# Reading the interface of a minibinder against an AraC family regulator

The starting design is a 68-residue minibinder whose three helices rest against a largely helical patch of its target, an AraC family transcriptional regulator from the Klebsiella/Raoultella group.

Target sequence: MHHQVQLSDSIISNSQALVNFAIQYIYQNINNNISVYDISEYLQVSRQYVHRIFKKQTGVTVNKFISNKKIEYAIMDIILGIEDTDSAYLKYNFKSKHAFVDQIQHYIHTTPALYSLPALAAYKK

Starting design: SPLEEVRQQLKPVVARMEQGDLSKATNKRFSDLMSKYFRIAATESGDPEGAEKGEERARARAAADALQ

Binder helix 2 lays F30, M34, Y37 and F38 across a hydrophobic surface that includes target I75, I78, I79, V101 and I108. Helix 1 also meets target I79, while R57 in helix 3 forms a salt bridge with target D102. All structures and binding outcomes here are computed, not measured. Each trial is compared with the baseline, the best design so far.

## 1. G50L

What does a leucine do in place of G50 in helix 3? Predicted binding is essentially unchanged, so the baseline stands. The glycine has no lasting contact, whereas L50 lies against target K97, H98 and V101. Added contact alone does not guarantee a gain.

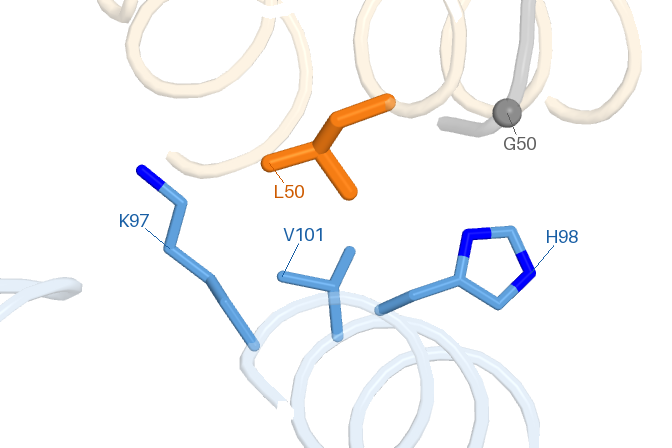
G50L beside target K97, H98 and V101, with the old side chain gray, the new one orange and target residues blue. In every panel, a dashed line is a polar contact in that particular model; the discussion ignores those that don't recur across predictions.

## 2. A41D

How does helix 2 take a negative charge through A41D? Predicted affinity rises sharply, and this becomes the baseline. The alanine only grazes target T85, but the aspartate forms a salt bridge with target K97. That charge pairing probably drives the gain, although binder E18 also picks up a salt bridge to target K125.

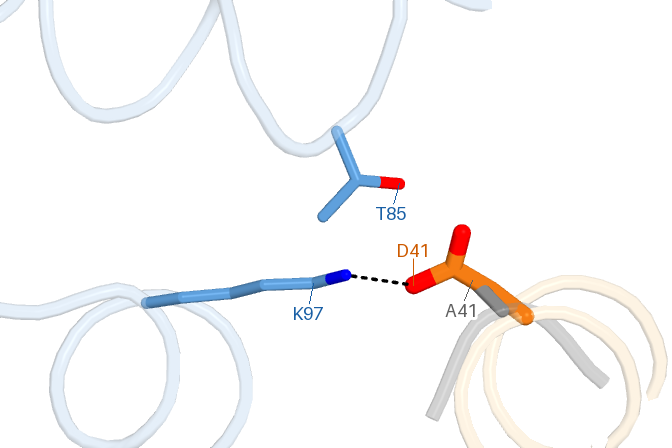
A41D with target T85 and K97.

## 3. M34W and G54L

What if M34W in helix 2 and G54L in helix 3 add bulk together? Predicted binding is stronger, and both carry forward. W34 keeps methionine's contacts with target I75, I79 and I108 and adds I78, while L54 brushes target V101 and Q105, where glycine made no steady contact. Broader hydrophobic coverage may help, but neither substitution can claim the credit alone.

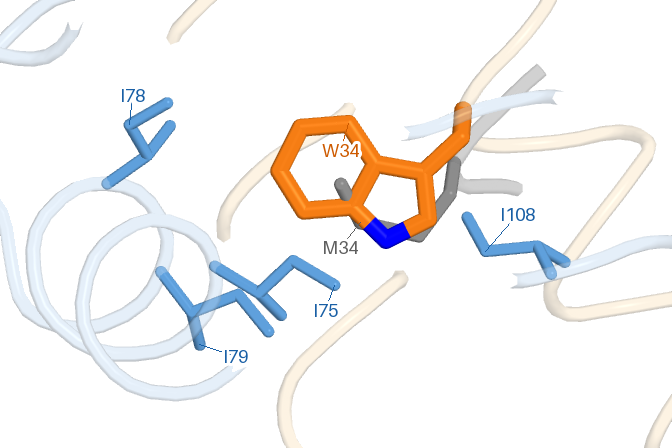
M34W among target I75, I78, I79 and I108.

## 4. E18L, Y37W and S45F

How do E18L in helix 1 and Y37W and S45F in helix 2 fare? By the model, this variant is far less likely to bind, and it cannot be placed reliably on the target. In the baseline, which stays, E18 has no steady partner, Y37 rests on target I78 and S45 hydrogen-bonds to target K97. Crowding or the lost serine hydroxyl could be responsible.

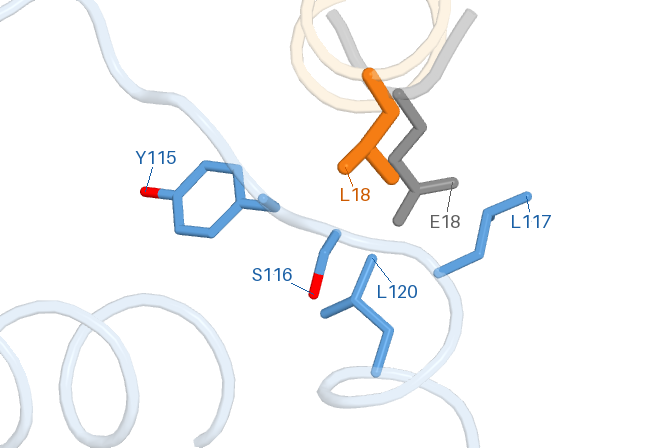
E18L, laid onto the earlier design's pose, with target Y115, S116, L117 and L120.

## 5. E18D, S45T and R57E

What happens when conservative E18D and S45T accompany a charge reversal, R57E? Predicted affinity holds about level, and none is kept. D18 skims target L120, and T45 preserves the hydrogen bond to target K97. E57 gives up arginine's bonds to target D102 and Q105 and puts like charges close together. The contacts do not explain why this costs so little.

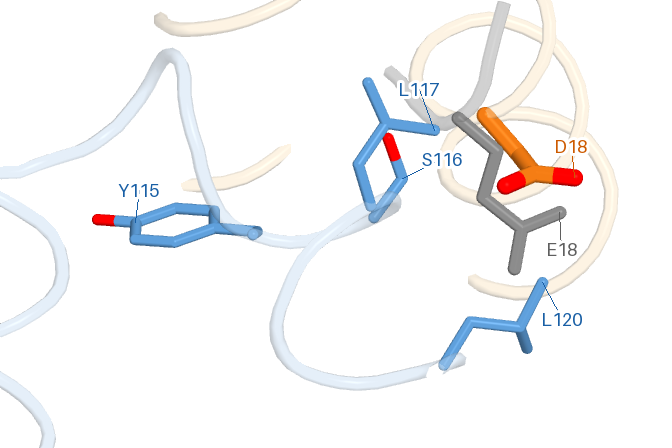
E18D with target Y115, S116, L117 and L120.

## 6. N27I and F38L

What comes of pairing N27I with F38L in helix 2? Predicted binding is much weaker, so both are dropped. Position 27 trades a faint touch on target A113 for contact with P112. L38 still meets target V101, I104 and Q105 but misses T85. Leucine may fill this space less well than the aromatic ring, though N27I could share the blame.

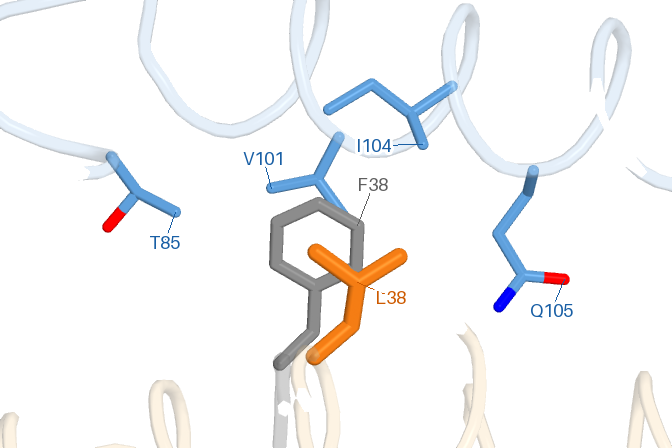
F38L with target T85, V101, I104 and Q105.

## 7. E18Q and W34F

How does the design respond to E18Q together with W34F? Predicted affinity falls steeply, and the baseline remains. Q18 just reaches target L120. F34 meets the same target isoleucines as tryptophan, yet the binder shifts and its R57 loses the hydrogen bond to target Q105. The smaller ring may seat helix 2 differently, but its effect is not isolated.

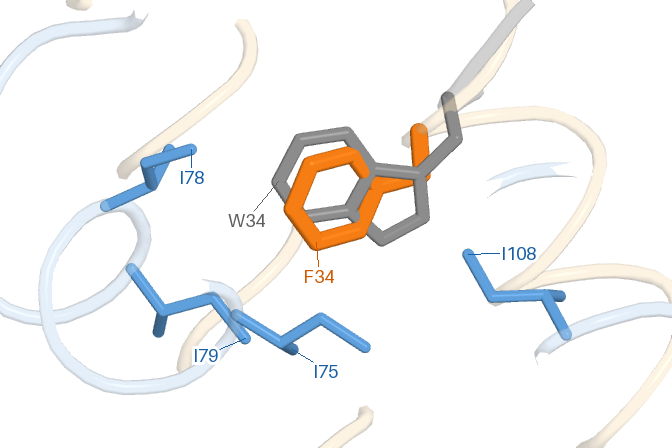
W34F among target I75, I78, I79 and I108.

## 8. D47V

What does D47V do in the loop between helices 2 and 3? It is expected to hurt, so aspartate stays. D47 hydrogen-bonds to target H98, whereas valine's side chain cannot and finds no steady partner. That polar link probably helps position the loop.

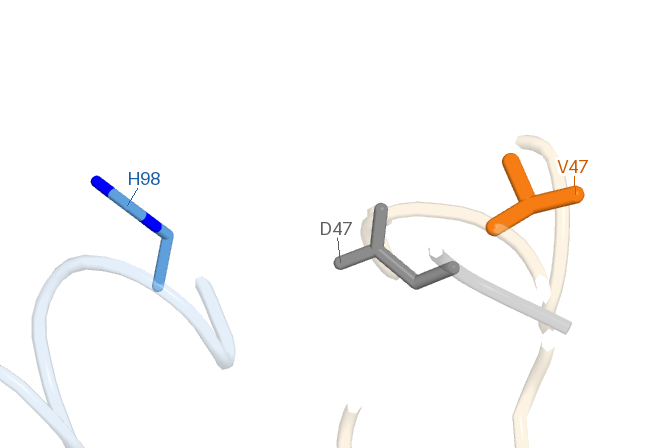
D47V with target H98.

## 9. S31A

What follows when S31A removes a hydroxyl from helix 2? Predicted binding is reduced, and the baseline is retained. Serine's hydrogen bond to target H109 gives way to glancing contact with target I108 and H109. Leaving the histidine without this polar partner is a plausible cause.

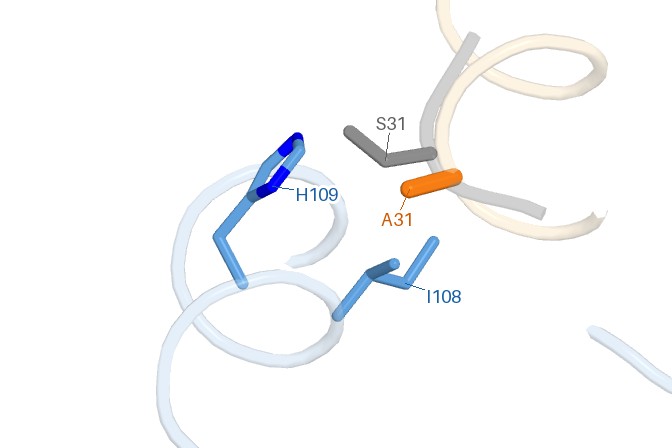
S31A with target I108 and H109.

## 10. S35D

One helical turn along, what is the effect of S35D? Predicted binding is about the same, so the baseline holds. Serine hydrogen-bonds to target Q105, and aspartate bonds to both Q105 and H109. Binder S31 loses its own bond to that histidine, however, suggesting an even exchange.

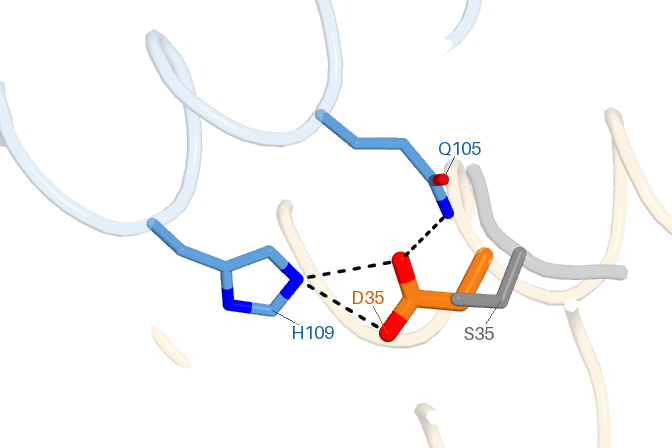
S35D with target Q105 and H109.

## 11. L22M

Does L22M, in the loop after helix 1, make a difference? Predicted affinity hardly moves, and leucine is retained. Both side chains rest against target L114, which appears to accept either hydrophobic partner.

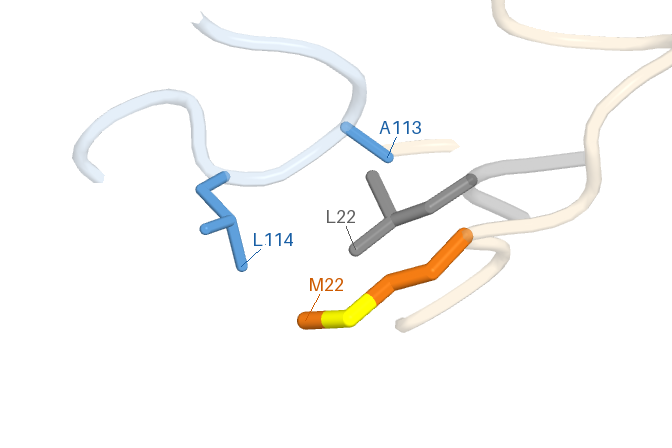
L22M with target A113 and L114.

## 12. R57D

What does the charge reversal R57D do alone? It leaves predicted binding roughly unchanged and is not adopted. The salt bridge to target D102 and hydrogen bond to target Q105 disappear, and D57 sits near the like-charged D102. Together with trial 5, this suggests that arginine's bonds contribute little overall.

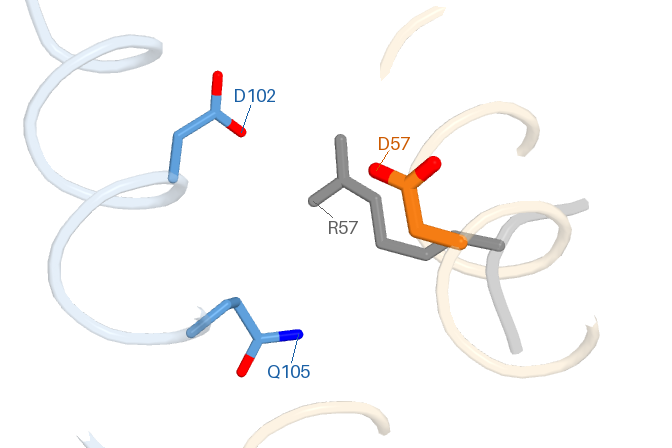
R57D with target D102 and Q105.

## 13. S31A, S35D and G50L

What happens when S31A, S35D and G50L come together? Predicted binding is improved, making this the new baseline. A31 loses serine's bond to target H109, but D35 lies against that histidine and hydrogen-bonds to it and to target Q105. L50 adds contact with target H98 and V101, and binder K53 pairs with target D102.

None of these helped alone, though G50L was tested on an earlier baseline. Perhaps D35 makes the serine dispensable by taking over its partner.

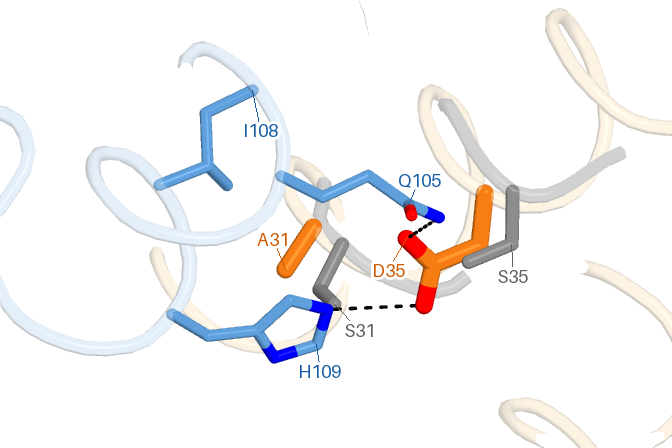
S35D and S31A with target Q105, I108 and H109.

## 14. Y37K

How does Y37K in helix 2 turn out? Predicted binding is greatly reduced, so tyrosine stays. Lysine keeps contact with target I78 and adds a hydrogen bond to target T85, but the binder moves and its D41 loses the salt bridge to target K97. The ring may help hold the pose, or the new positive charge may compete for D41.

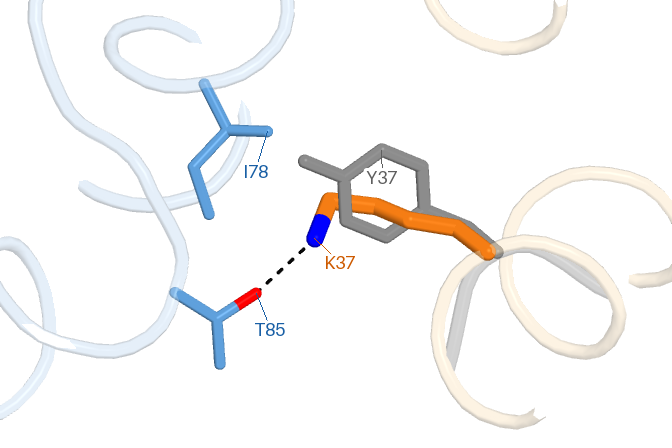
Y37K with target I78 and T85.

## 15. W34Y, F38V and E49T

What about W34Y and F38V in helix 2, plus E49T in helix 3? The model rates binding far less likely and finds no dependable arrangement, so the baseline stands. There, W34 covers the target's isoleucine cluster, F38 meets target T85, V101 and I104, and E49 touches target H98. Shrinking both central side chains may undermine the interface, though the three effects cannot be separated.

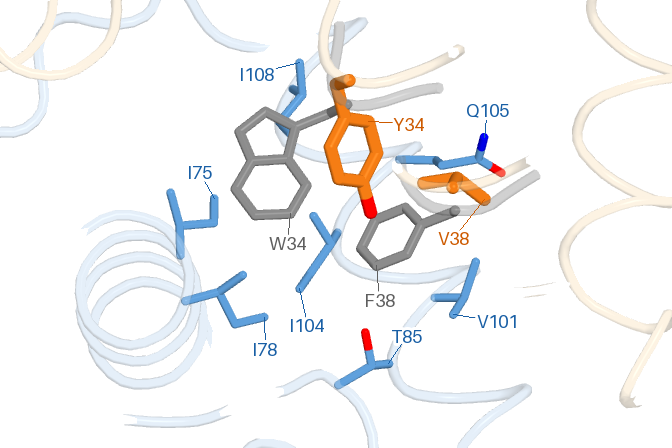
W34Y and F38V, laid onto the earlier design's pose, with target I75, I78, T85, V101, I104, Q105 and I108.

## 16. E18M and W34M

What do two methionines, E18M and W34M, bring? Predicted binding stays about level, and neither is kept. M18 gains contact with target K124. M34 retains target I75 and I108 but loses I78 and I79, while binder F38 picks up I78. These gains may offset the losses, or tryptophan may offer little over methionine.

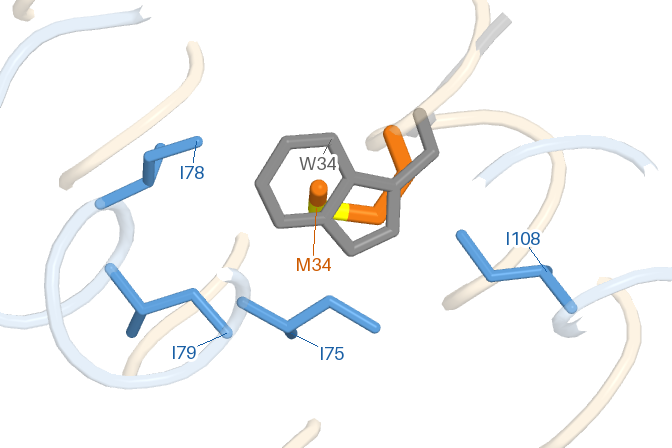
W34M among target I75, I78, I79 and I108.

## The best design and what the target wants

The trial 13 design ranks best, with far stronger predicted binding than the start and a confidently modelled interface. It carries S31A, M34W, S35D, A41D, G50L and L54 from G54L.

Final design: SPLEEVRQQLKPVVARMEQGDLSKATNKRFADLWDKYFRIDATESGDPELAEKLEERARARAAADALQ

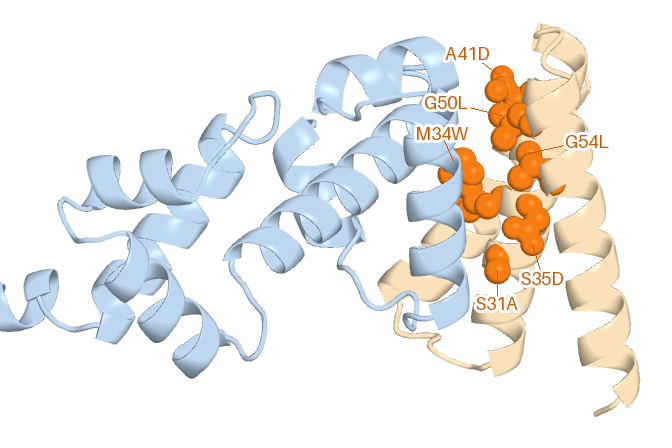
The final complex, with the target pale blue, the binder pale orange and side chains that differ from the start as orange spheres.

The predictions favor a large hydrophobic face on binder helix 2, with F30, W34, Y37 and F38 covering the target's isoleucines and V101. Tryptophan or methionine appears to suit position 34. Around that face, they favor polar partners: aspartate at 41 for target K97, the clearest single gain, aspartate at 47 for target H98, and a hydrogen bond to target H109 from position 31 or 35. Leucines at binder positions 50 and 54 belong to improved combinations, with no demonstrated benefit alone. Position 22 accepts methionine, and 57 tolerates a reversed charge.

The predictions argue against lysine at 37, valine at 47, and alanine at 31 on its own. They also disfavor phenylalanine or tyrosine at 34 and smaller side chains at 38, although that evidence comes only from combined substitutions.